The target is a glutaredoxin domain-containing protein from Saccharomycetales: MSNQAQKLINENKYLMLSKSWCPDCHYAIAIFKKYKVADKIKLIELDKMAPQEALALEKEFTAISGRKWVPTIFFNGENFGTEGTLKQLESLDSTEQAFKKAGLL

The starting binder is a 118-residue nanobody: EVQLVESGGGLVQPGGSLTLSCAASGFTFSRHQMAWYRQAPGKKRELVAGVLSVTVTGYMDSVKGRFTISRDNAKNSVYLQMNSLRAEDTAVYYCAASEEGSTIYDYWGQGTLVTVSS

The predicted pose of the binder on its target:
């Protein structure tokens, strides 16, 4: 049974499943830029790969995260969350602390 | 039927401590984010602390270093340990739950009152 999503999560310390047109993904990227860490994030852009490959990969990521969603963010091999997670961290003024804990800062 | 039941509120002196508990049922607890909100009289309800994903917790500035949120998936419970309590922490505290990554909380408890007064 193939698990290319798990391989990607394991091989990339800071990874985001995304679509290049998605406004929620643009929000997440803007937060990464705000904290000067965007260059450290590996983007997997589903809309830029072959359709059959993208569907299979999205299904694998959904099984791991429990939700079919972009953006879905993985730090250090674990599910960090989504743009909603980042929005809540920003409202708590806690994003910097969360990024430091993840080693991103 | 989803239920969130808070407990542990009460009257405490400034500098004191309380532990709030929230028992959850009726949903897959381990796949939901959990949060504590509070609302003081005449004020907007505000997010105090959250277990926002498996690896992410967050706290509002005024409670950082004093409050600790935790969850126990085996007991379907979330806790708020409140230390060094101040008068401004006086509020009704609500447990809330949503799907991980959502900014909208679908499930709410009835609230538990915390009063910090001499």
């Amino acid at each position: 049974m193939s698990n290319q999503a798990q391989k990607l999560i394991n091989e990339n310390k800071y990874l985001m499943l995304s679509k290049s047109w998605c406004p929620d993904c643009h929000y997440a990227i803007a937060i990464f830029k705000k904290y000067k860490v965007a260059d450290k994030i590996k983007l997997i852009e589903l809309d830029k790969m072959a359709p059959q490959e993208a569907l299979a990969l999205e299904k694998e990521f959904t099984a791991i995260s429990g939700r079919k969603w972009v953006p879905t963010i993985f730090f250090n091999g674990e599910n960090f969350g989504t743009e909603g997670t980042l929005k809540q961290l920003e409202s708590l003024d806690s994003t910097e602390q969360a990024f430091k804990k993840a080693g991103l800062l | 039927e989803v239920q969130l039941v808070e407990s542990g509120g009460g009257l405490v002196q400034p500098g004191g401590s309380l532990t709030l508990s929230c028992a959850a049922s009726g949903f897959t607890f381990s796949r939901h984010q959990m949060a504590w909100y509070r609302q003081a009289p005449g004020k907007k309800r505000e997010l105090v602390a959250g277990v926002l994903s498996v690896t992410v917790t967050g706290y509002m500035d005024s409670v950082k270093g004093r409050f600790t949120i935790s969850r126990d998936n085996a007991k379907n419970s979330v806790y708020l340990q409140m230390n060094s309590l101040r008068a401004e922490d006086t509020a009704v505290y609500y447990c809330a739950a949503s799907e991980e990554g959502s900014t909208i909380y679908d499930y709410w408890g009835q609230g538990t009152l915390v009063t910090v007064s001499s």

The site centres on a target strand, Glu78 to Gly81, and the following helix, Gly84 to Leu92. The binder's CDR2 lies across both, with Leu52 against target Gln88 and Leu89, and Val56 against target Phe80, Thr85 and Leu89. The CDR3 backbone hydrogen-bonds to target Arg67, Thr82 and Gln88. Numbering is sequential along each chain and follows no antibody scheme.

All structures and binding outcomes here are computed predictions, not measurements. Each step is compared with the working design, the highest-ranked sequence up to that point.

## Step 1: position 55

If the binder is given asparagine in place of Thr55, it is predicted to bind far worse. Thr55 rests on target Glu78 and hydrogen-bonds to the backbone of Asn79. The variant cannot be placed reliably on the target, so its contacts offer no explanation.

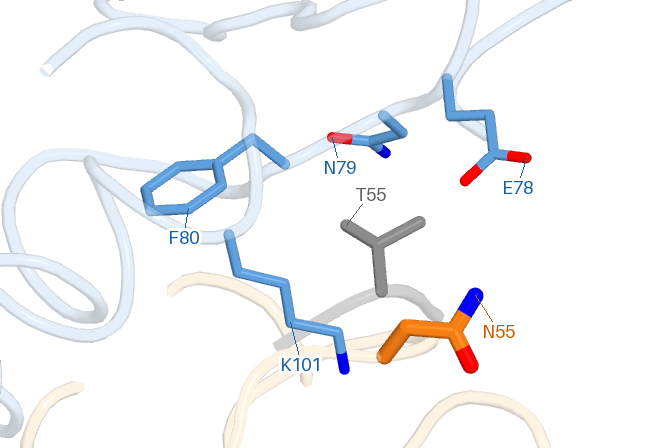
Asparagine (orange) in place of binder Thr55 (gray), with target Glu78, Asn79, Phe80 and Lys101 in blue. Here and below, any dashes link polar atoms that lie close in one sampled model; the text follows the consensus of the predictions, so the two can differ.

## Step 2: positions 55 and 56

Applied to the working design, leucine in place of Thr55 and tryptophan in place of Val56 strongly disfavor predicted binding. No dependable complex emerges. Losing the threonine hydroxyl beside the target strand or crowding target Phe80 and Leu89 could each contribute.

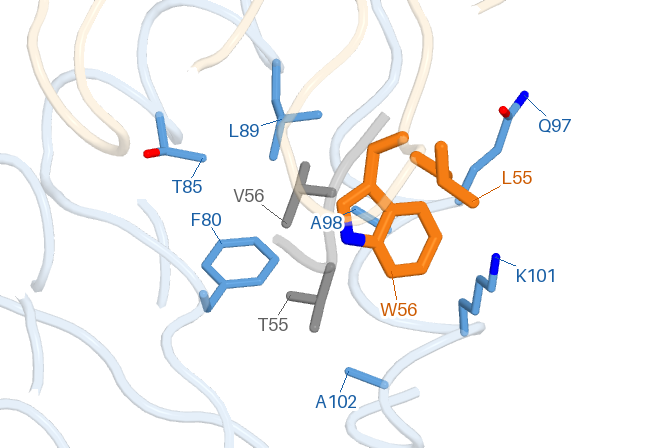
Leucine and tryptophan in place of binder Thr55 and Val56, with target Phe80, Thr85, Leu89 and Lys101.

## Step 3: positions 59 and 99

With asparagine in place of Tyr59 and aspartate in place of Glu99, modelled binding deteriorates sharply. Tyr59 bonds through its backbone to target Ser94, and Glu99 only grazes target Arg67. The variant's position is uncertain, and neither original contact readily explains so large a loss.

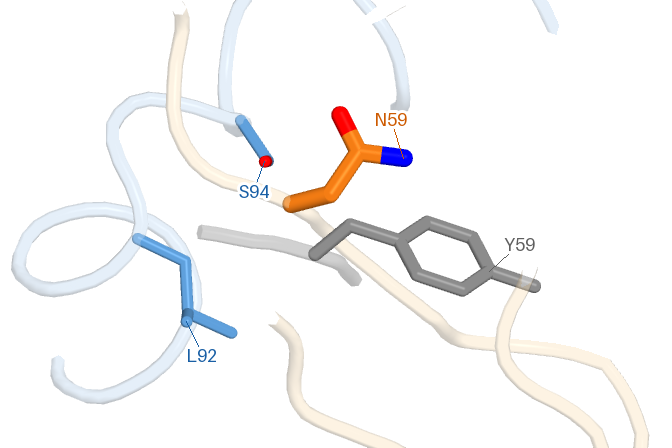
Asparagine in place of binder Tyr59, with target Leu92 and Ser94.

## Step 4: position 52

The variant with phenylalanine in place of Leu52 is expected to bind much more tightly, and it becomes the working design. The ring keeps leucine's contacts with target Gln88 and Leu89 and also reaches Leu92, probably covering the helix's hydrophobic face more fully.

Nearby, binder Ser53 gains a hydrogen bond to the backbone of target Asn79, and the binder's Thr55 backbone gains one to target Lys101. Thr55 no longer rests on target Glu78, and binder Glu100 loses its bond to target Asn79.

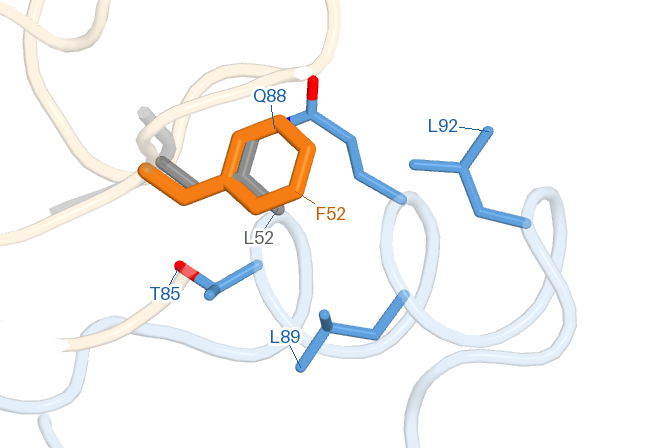
Phenylalanine in place of binder Leu52, with target Thr85, Gln88, Leu89 and Leu92.

## Step 5: positions 56 and 105

The model suggests that isoleucine in place of Val56 and aspartate in place of Tyr105 leave affinity far lower than before. No reliable pose results. Tyr105 both lies against target Gln88 and hydrogen-bonds to it, a role a short carboxylate would struggle to fill. Isoleucine may also fit poorly against target Phe80 and Leu89.

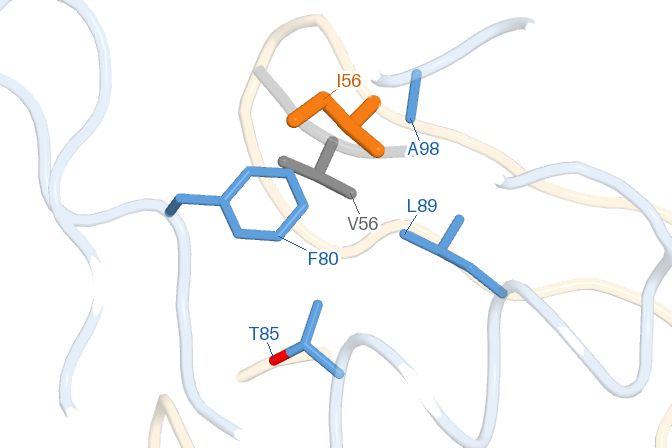
Isoleucine in place of binder Val56, with target Phe80, Thr85, Leu89 and Ala98.

## Step 6: positions 55 and 59

Given asparagine in place of Thr55 and valine in place of Tyr59, the binder is predicted to bind better, and both edits are carried forward. Asn55 keeps the backbone bond to target Lys101, packs against that residue and adds a hydrogen bond to target Glu78. Val59 preserves the backbone bond to target Ser94, while binder Phe52 now also touches target Thr85.

The same asparagine fares badly in step 1, so its effect appears to depend on having Phe52, Val59 or both. Neither new edit can be credited alone.

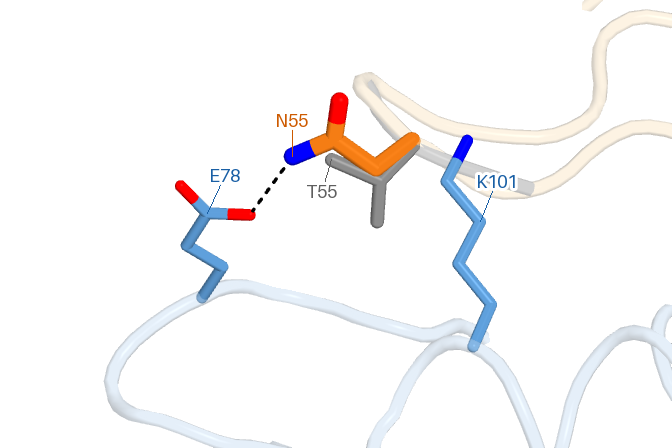
Asparagine in place of binder Thr55, with target Glu78 and Lys101.

## Step 7: position 52

In the working design, glutamate in place of Phe52 heavily disfavors computed binding. The ring covers target Thr85, Gln88, Leu89 and Leu92, whereas the variant has no well-defined placement. A charge probably pays a steep price for shedding water beside these leucines.

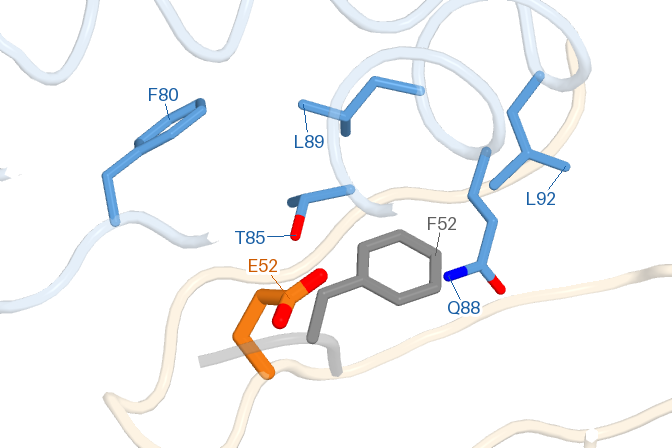
Glutamate in place of binder Phe52, overlaid on the earlier pose, with target Thr85, Gln88, Leu89 and Leu92.

## Step 8: position 102

With threonine in place of Ser102, predicted binding holds steady. Either residue bonds to target Gln88 through its backbone, which may be why the added methyl group matters little. Binder Phe52 loses touch with target Thr85 at no evident cost. Ser102 stays.

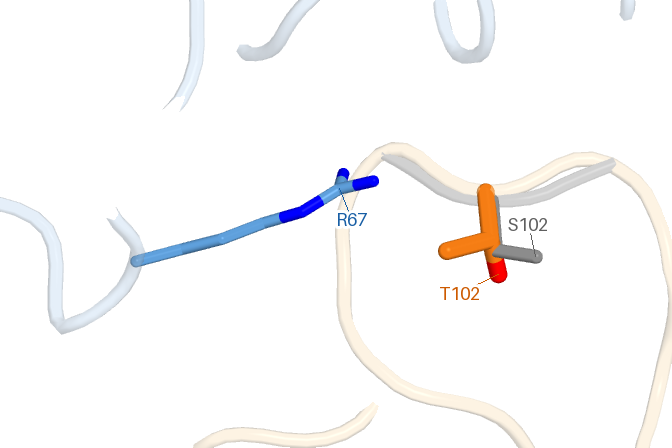
Threonine in place of binder Ser102, with target Arg67.

## Step 9: positions 56 and 101

The variant with glutamate in place of Val56 and threonine in place of Gly101 is expected to bind far less tightly. Its pose is unresolved. The first edit would bring a charge up to target Phe80 and Leu89, and the second adds bulk where the binder backbone bonds to target Thr82. Either could be responsible.

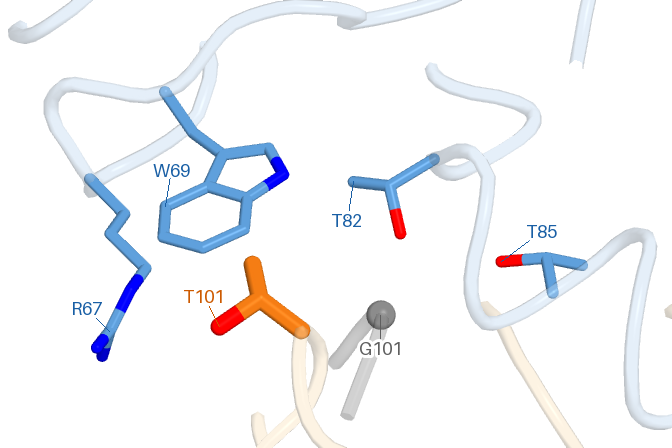
Threonine in place of binder Gly101, with target Arg67, Trp69, Thr82 and Thr85.

## Step 10: position 56

By the model's estimate, tryptophan in place of Val56 lowers affinity. The indole keeps target Phe80 and reaches Phe75, Ala98, Lys101 and Ala102, but gives up Leu89. Binder Glu99 also stops packing against target Arg67. The wider reach apparently does not make up for valine's compact fit.

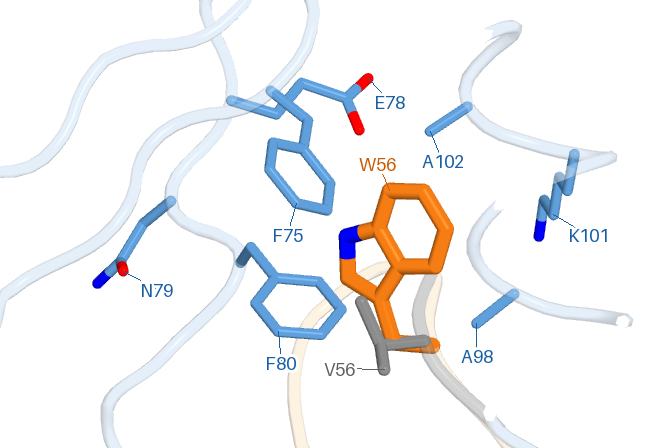
Tryptophan in place of binder Val56, with target Phe75, Phe80, Ala98, Lys101 and Ala102.

## Step 11: position 31

If the binder receives asparagine in place of Arg31, it is predicted to bind about as well. Arg31 merely brushes target Ala63, Ser65 and Gly66, and asparagine makes no lasting contact, so little seems to be at stake. The edit is not kept.

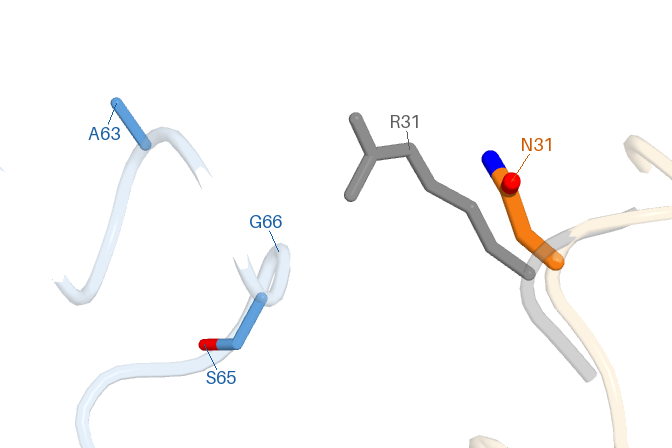
Asparagine in place of binder Arg31, with target Ala63, Ser65 and Gly66.

## Step 12: position 100

Applied to the working design, isoleucine in place of Glu100 favors predicted binding and is carried forward. The backbone bond to target Arg67 persists, binder Arg31 settles against target Gly66, and binder Phe52 leaves target Thr85.

The contacts do not clearly explain the gain. Glutamate loses its bond to target Asn79 in step 4, so isoleucine may spare the interface a poorly partnered charge.

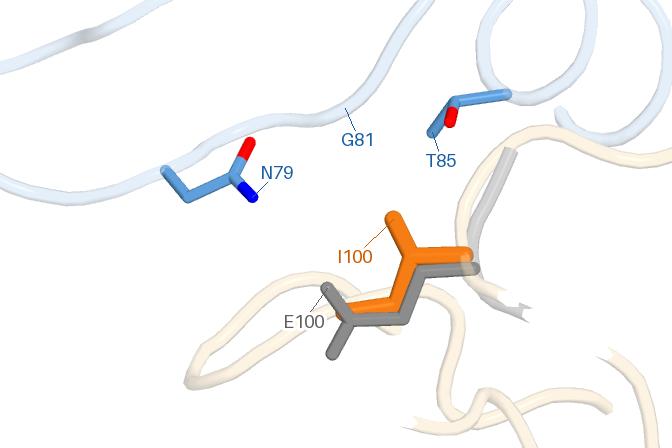
Isoleucine in place of binder Glu100, with target Asn79, Gly81 and Thr85.

## Step 13: position 31

With asparagine in place of Arg31, now alongside Ile100, modelled binding is essentially unchanged. Arginine's packing against target Gly66 gives way to glancing contact with Ser65 and Gly66, which suggests that this packing contributes little. Arg31 is retained.

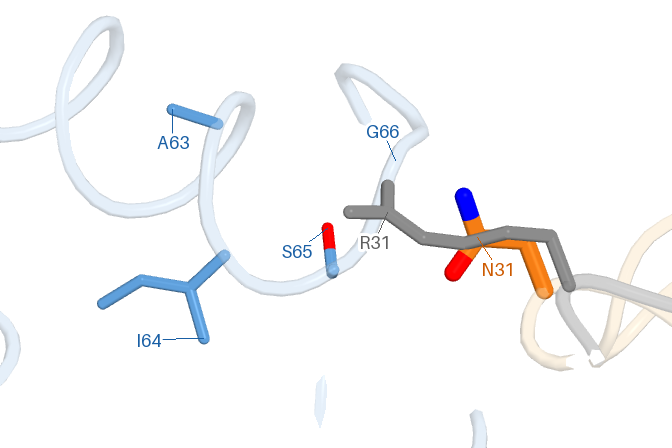
Asparagine in place of binder Arg31, with target Ala63, Ile64, Ser65 and Gly66.

## Step 14: positions 56 and 100

The variant with phenylalanine in place of Val56 and tyrosine in place of Ile100 is expected to bind less tightly. Phe56 keeps target Phe80 but trades Leu89 for Ala98, Lys101 and Ala102. Tyr100 retains the backbone bond to target Arg67. Binder Ser53 shifts its bond from the backbone of target Asn79 to that of Phe80, and binder Arg31 leaves target Gly66. The resemblance to step 10 points toward position 56, although the edits are not separated.

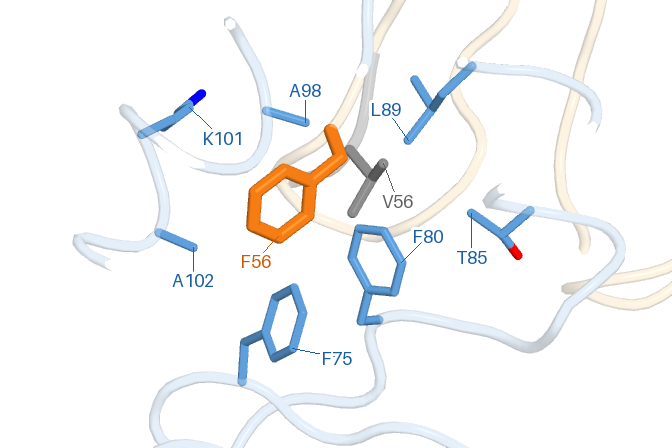
Phenylalanine in place of binder Val56, with target Phe80, Leu89, Ala98, Lys101 and Ala102.

## Step 15: position 57

The model suggests that methionine in place of Thr57 leaves affinity about where it was. Threonine skims target Leu89 and Gln97, and methionine is similarly loose against Leu89, Ser94 and Lys101. Neither appears to engage firmly, and Thr57 stays.

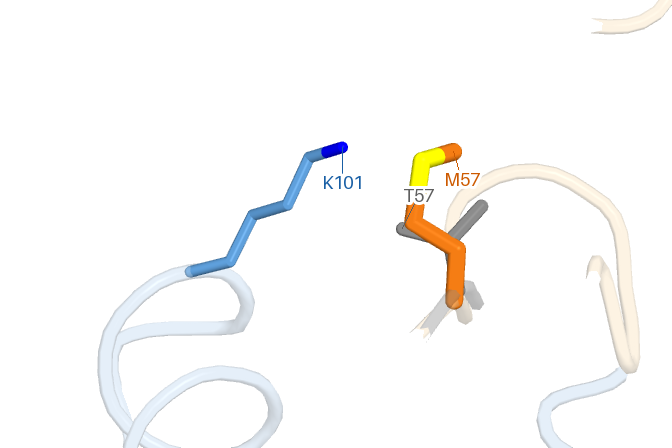
Methionine in place of binder Thr57, with target Lys101.

## Step 16: positions 56 and 58

Given threonine in place of Val56 and leucine in place of Gly58, the binder is predicted to bind far worse. No trustworthy arrangement is found. Threonine matches valine's shape but would present a hydroxyl to target Phe80 and Leu89, while leucine may lack room where glycine lightly meets target Leu92 and Ser94.

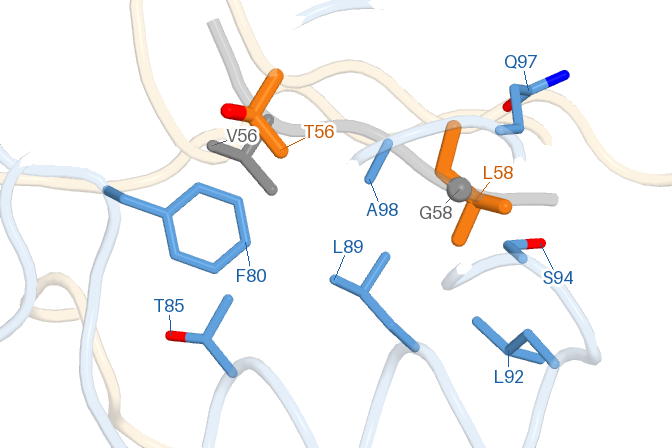
Threonine and leucine in place of binder Val56 and Gly58, with target Phe80, Leu89, Leu92 and Ser94.

## Step 17: position 101

In the working design, methionine in place of Gly101 disfavors computed binding. The new side chain lies against target Ser65, Arg67, Thr72 and Thr82, but the backbone bond moves from target Thr82 to Arg67. Binder Asn55 loses its bond to target Glu78, and binder Arg31 and Glu99 lose their packing against target Gly66 and Arg67, respectively. Making room for methionine probably unsettles the wider interface.

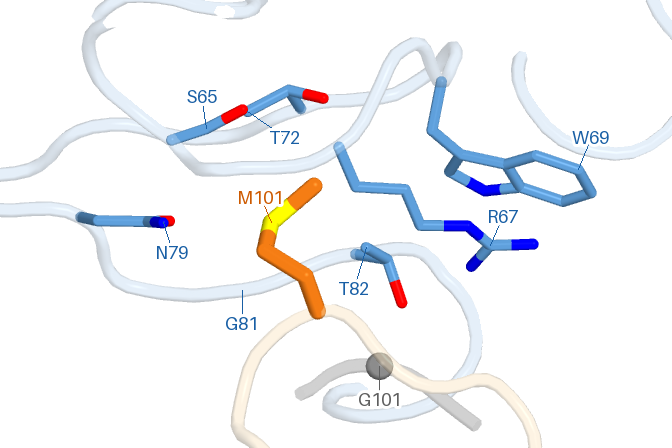
Methionine in place of binder Gly101, with target Ser65, Arg67, Thr72 and Thr82.

## The overall best design and what the predictions favor

The highest-ranked design is that of step 12: EVQLVESGGGLVQPGGSLTLSCAASGFTFSRHQMAWYRQAPGKKRELVAGVFSVNVTGVMDSVKGRFTISRDNAKNSVYLQMNSLRAEDTAVYYCAASEIGSTIYDYWGQGTLVTVSS

It differs from the start in carrying Phe52, Asn55, Val59 and Ile100. It is predicted to bind far better, and its interface is modelled with confidence.

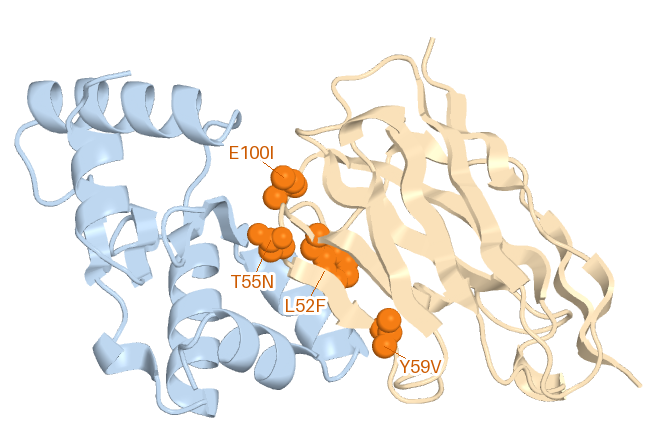
The final complex, with the target pale blue, the binder pale orange and side chains that differ from the start as orange spheres.

The predictions favor a closely fitted hydrophobic centre in CDR2. Binder position 52 does best with phenylalanine spanning target Gln88, Leu89 and Leu92. Position 56 suits a compact valine against target Phe80 and Leu89. Every variant replacing it ranks lower, although only tryptophan is tested alone.

Hydrogen bonds surround this centre. Binder Gln33, Tyr105 and the Ser102 backbone converge on target Gln88, while binder Ser53 and Asn55 engage the target strand. Asn55 is favored only in the company of Phe52 and Val59. In CDR3, Glu99 forms a salt bridge with target Arg67, isoleucine is preferred to glutamate at 100, and glycine at 101 preserves the backbone bond to target Thr82. Binder positions 31, 57 and 102 tolerate the edits tried.

The predictions argue against a negative charge at binder position 52, a bulky ring at 56 and a long side chain at 101. With less certainty, they also discourage polar residues at 56 and the loss of Tyr105. Against this target, they favor side chains that complete the hydrophobic patch while leaving the surrounding hydrogen bonds largely in place.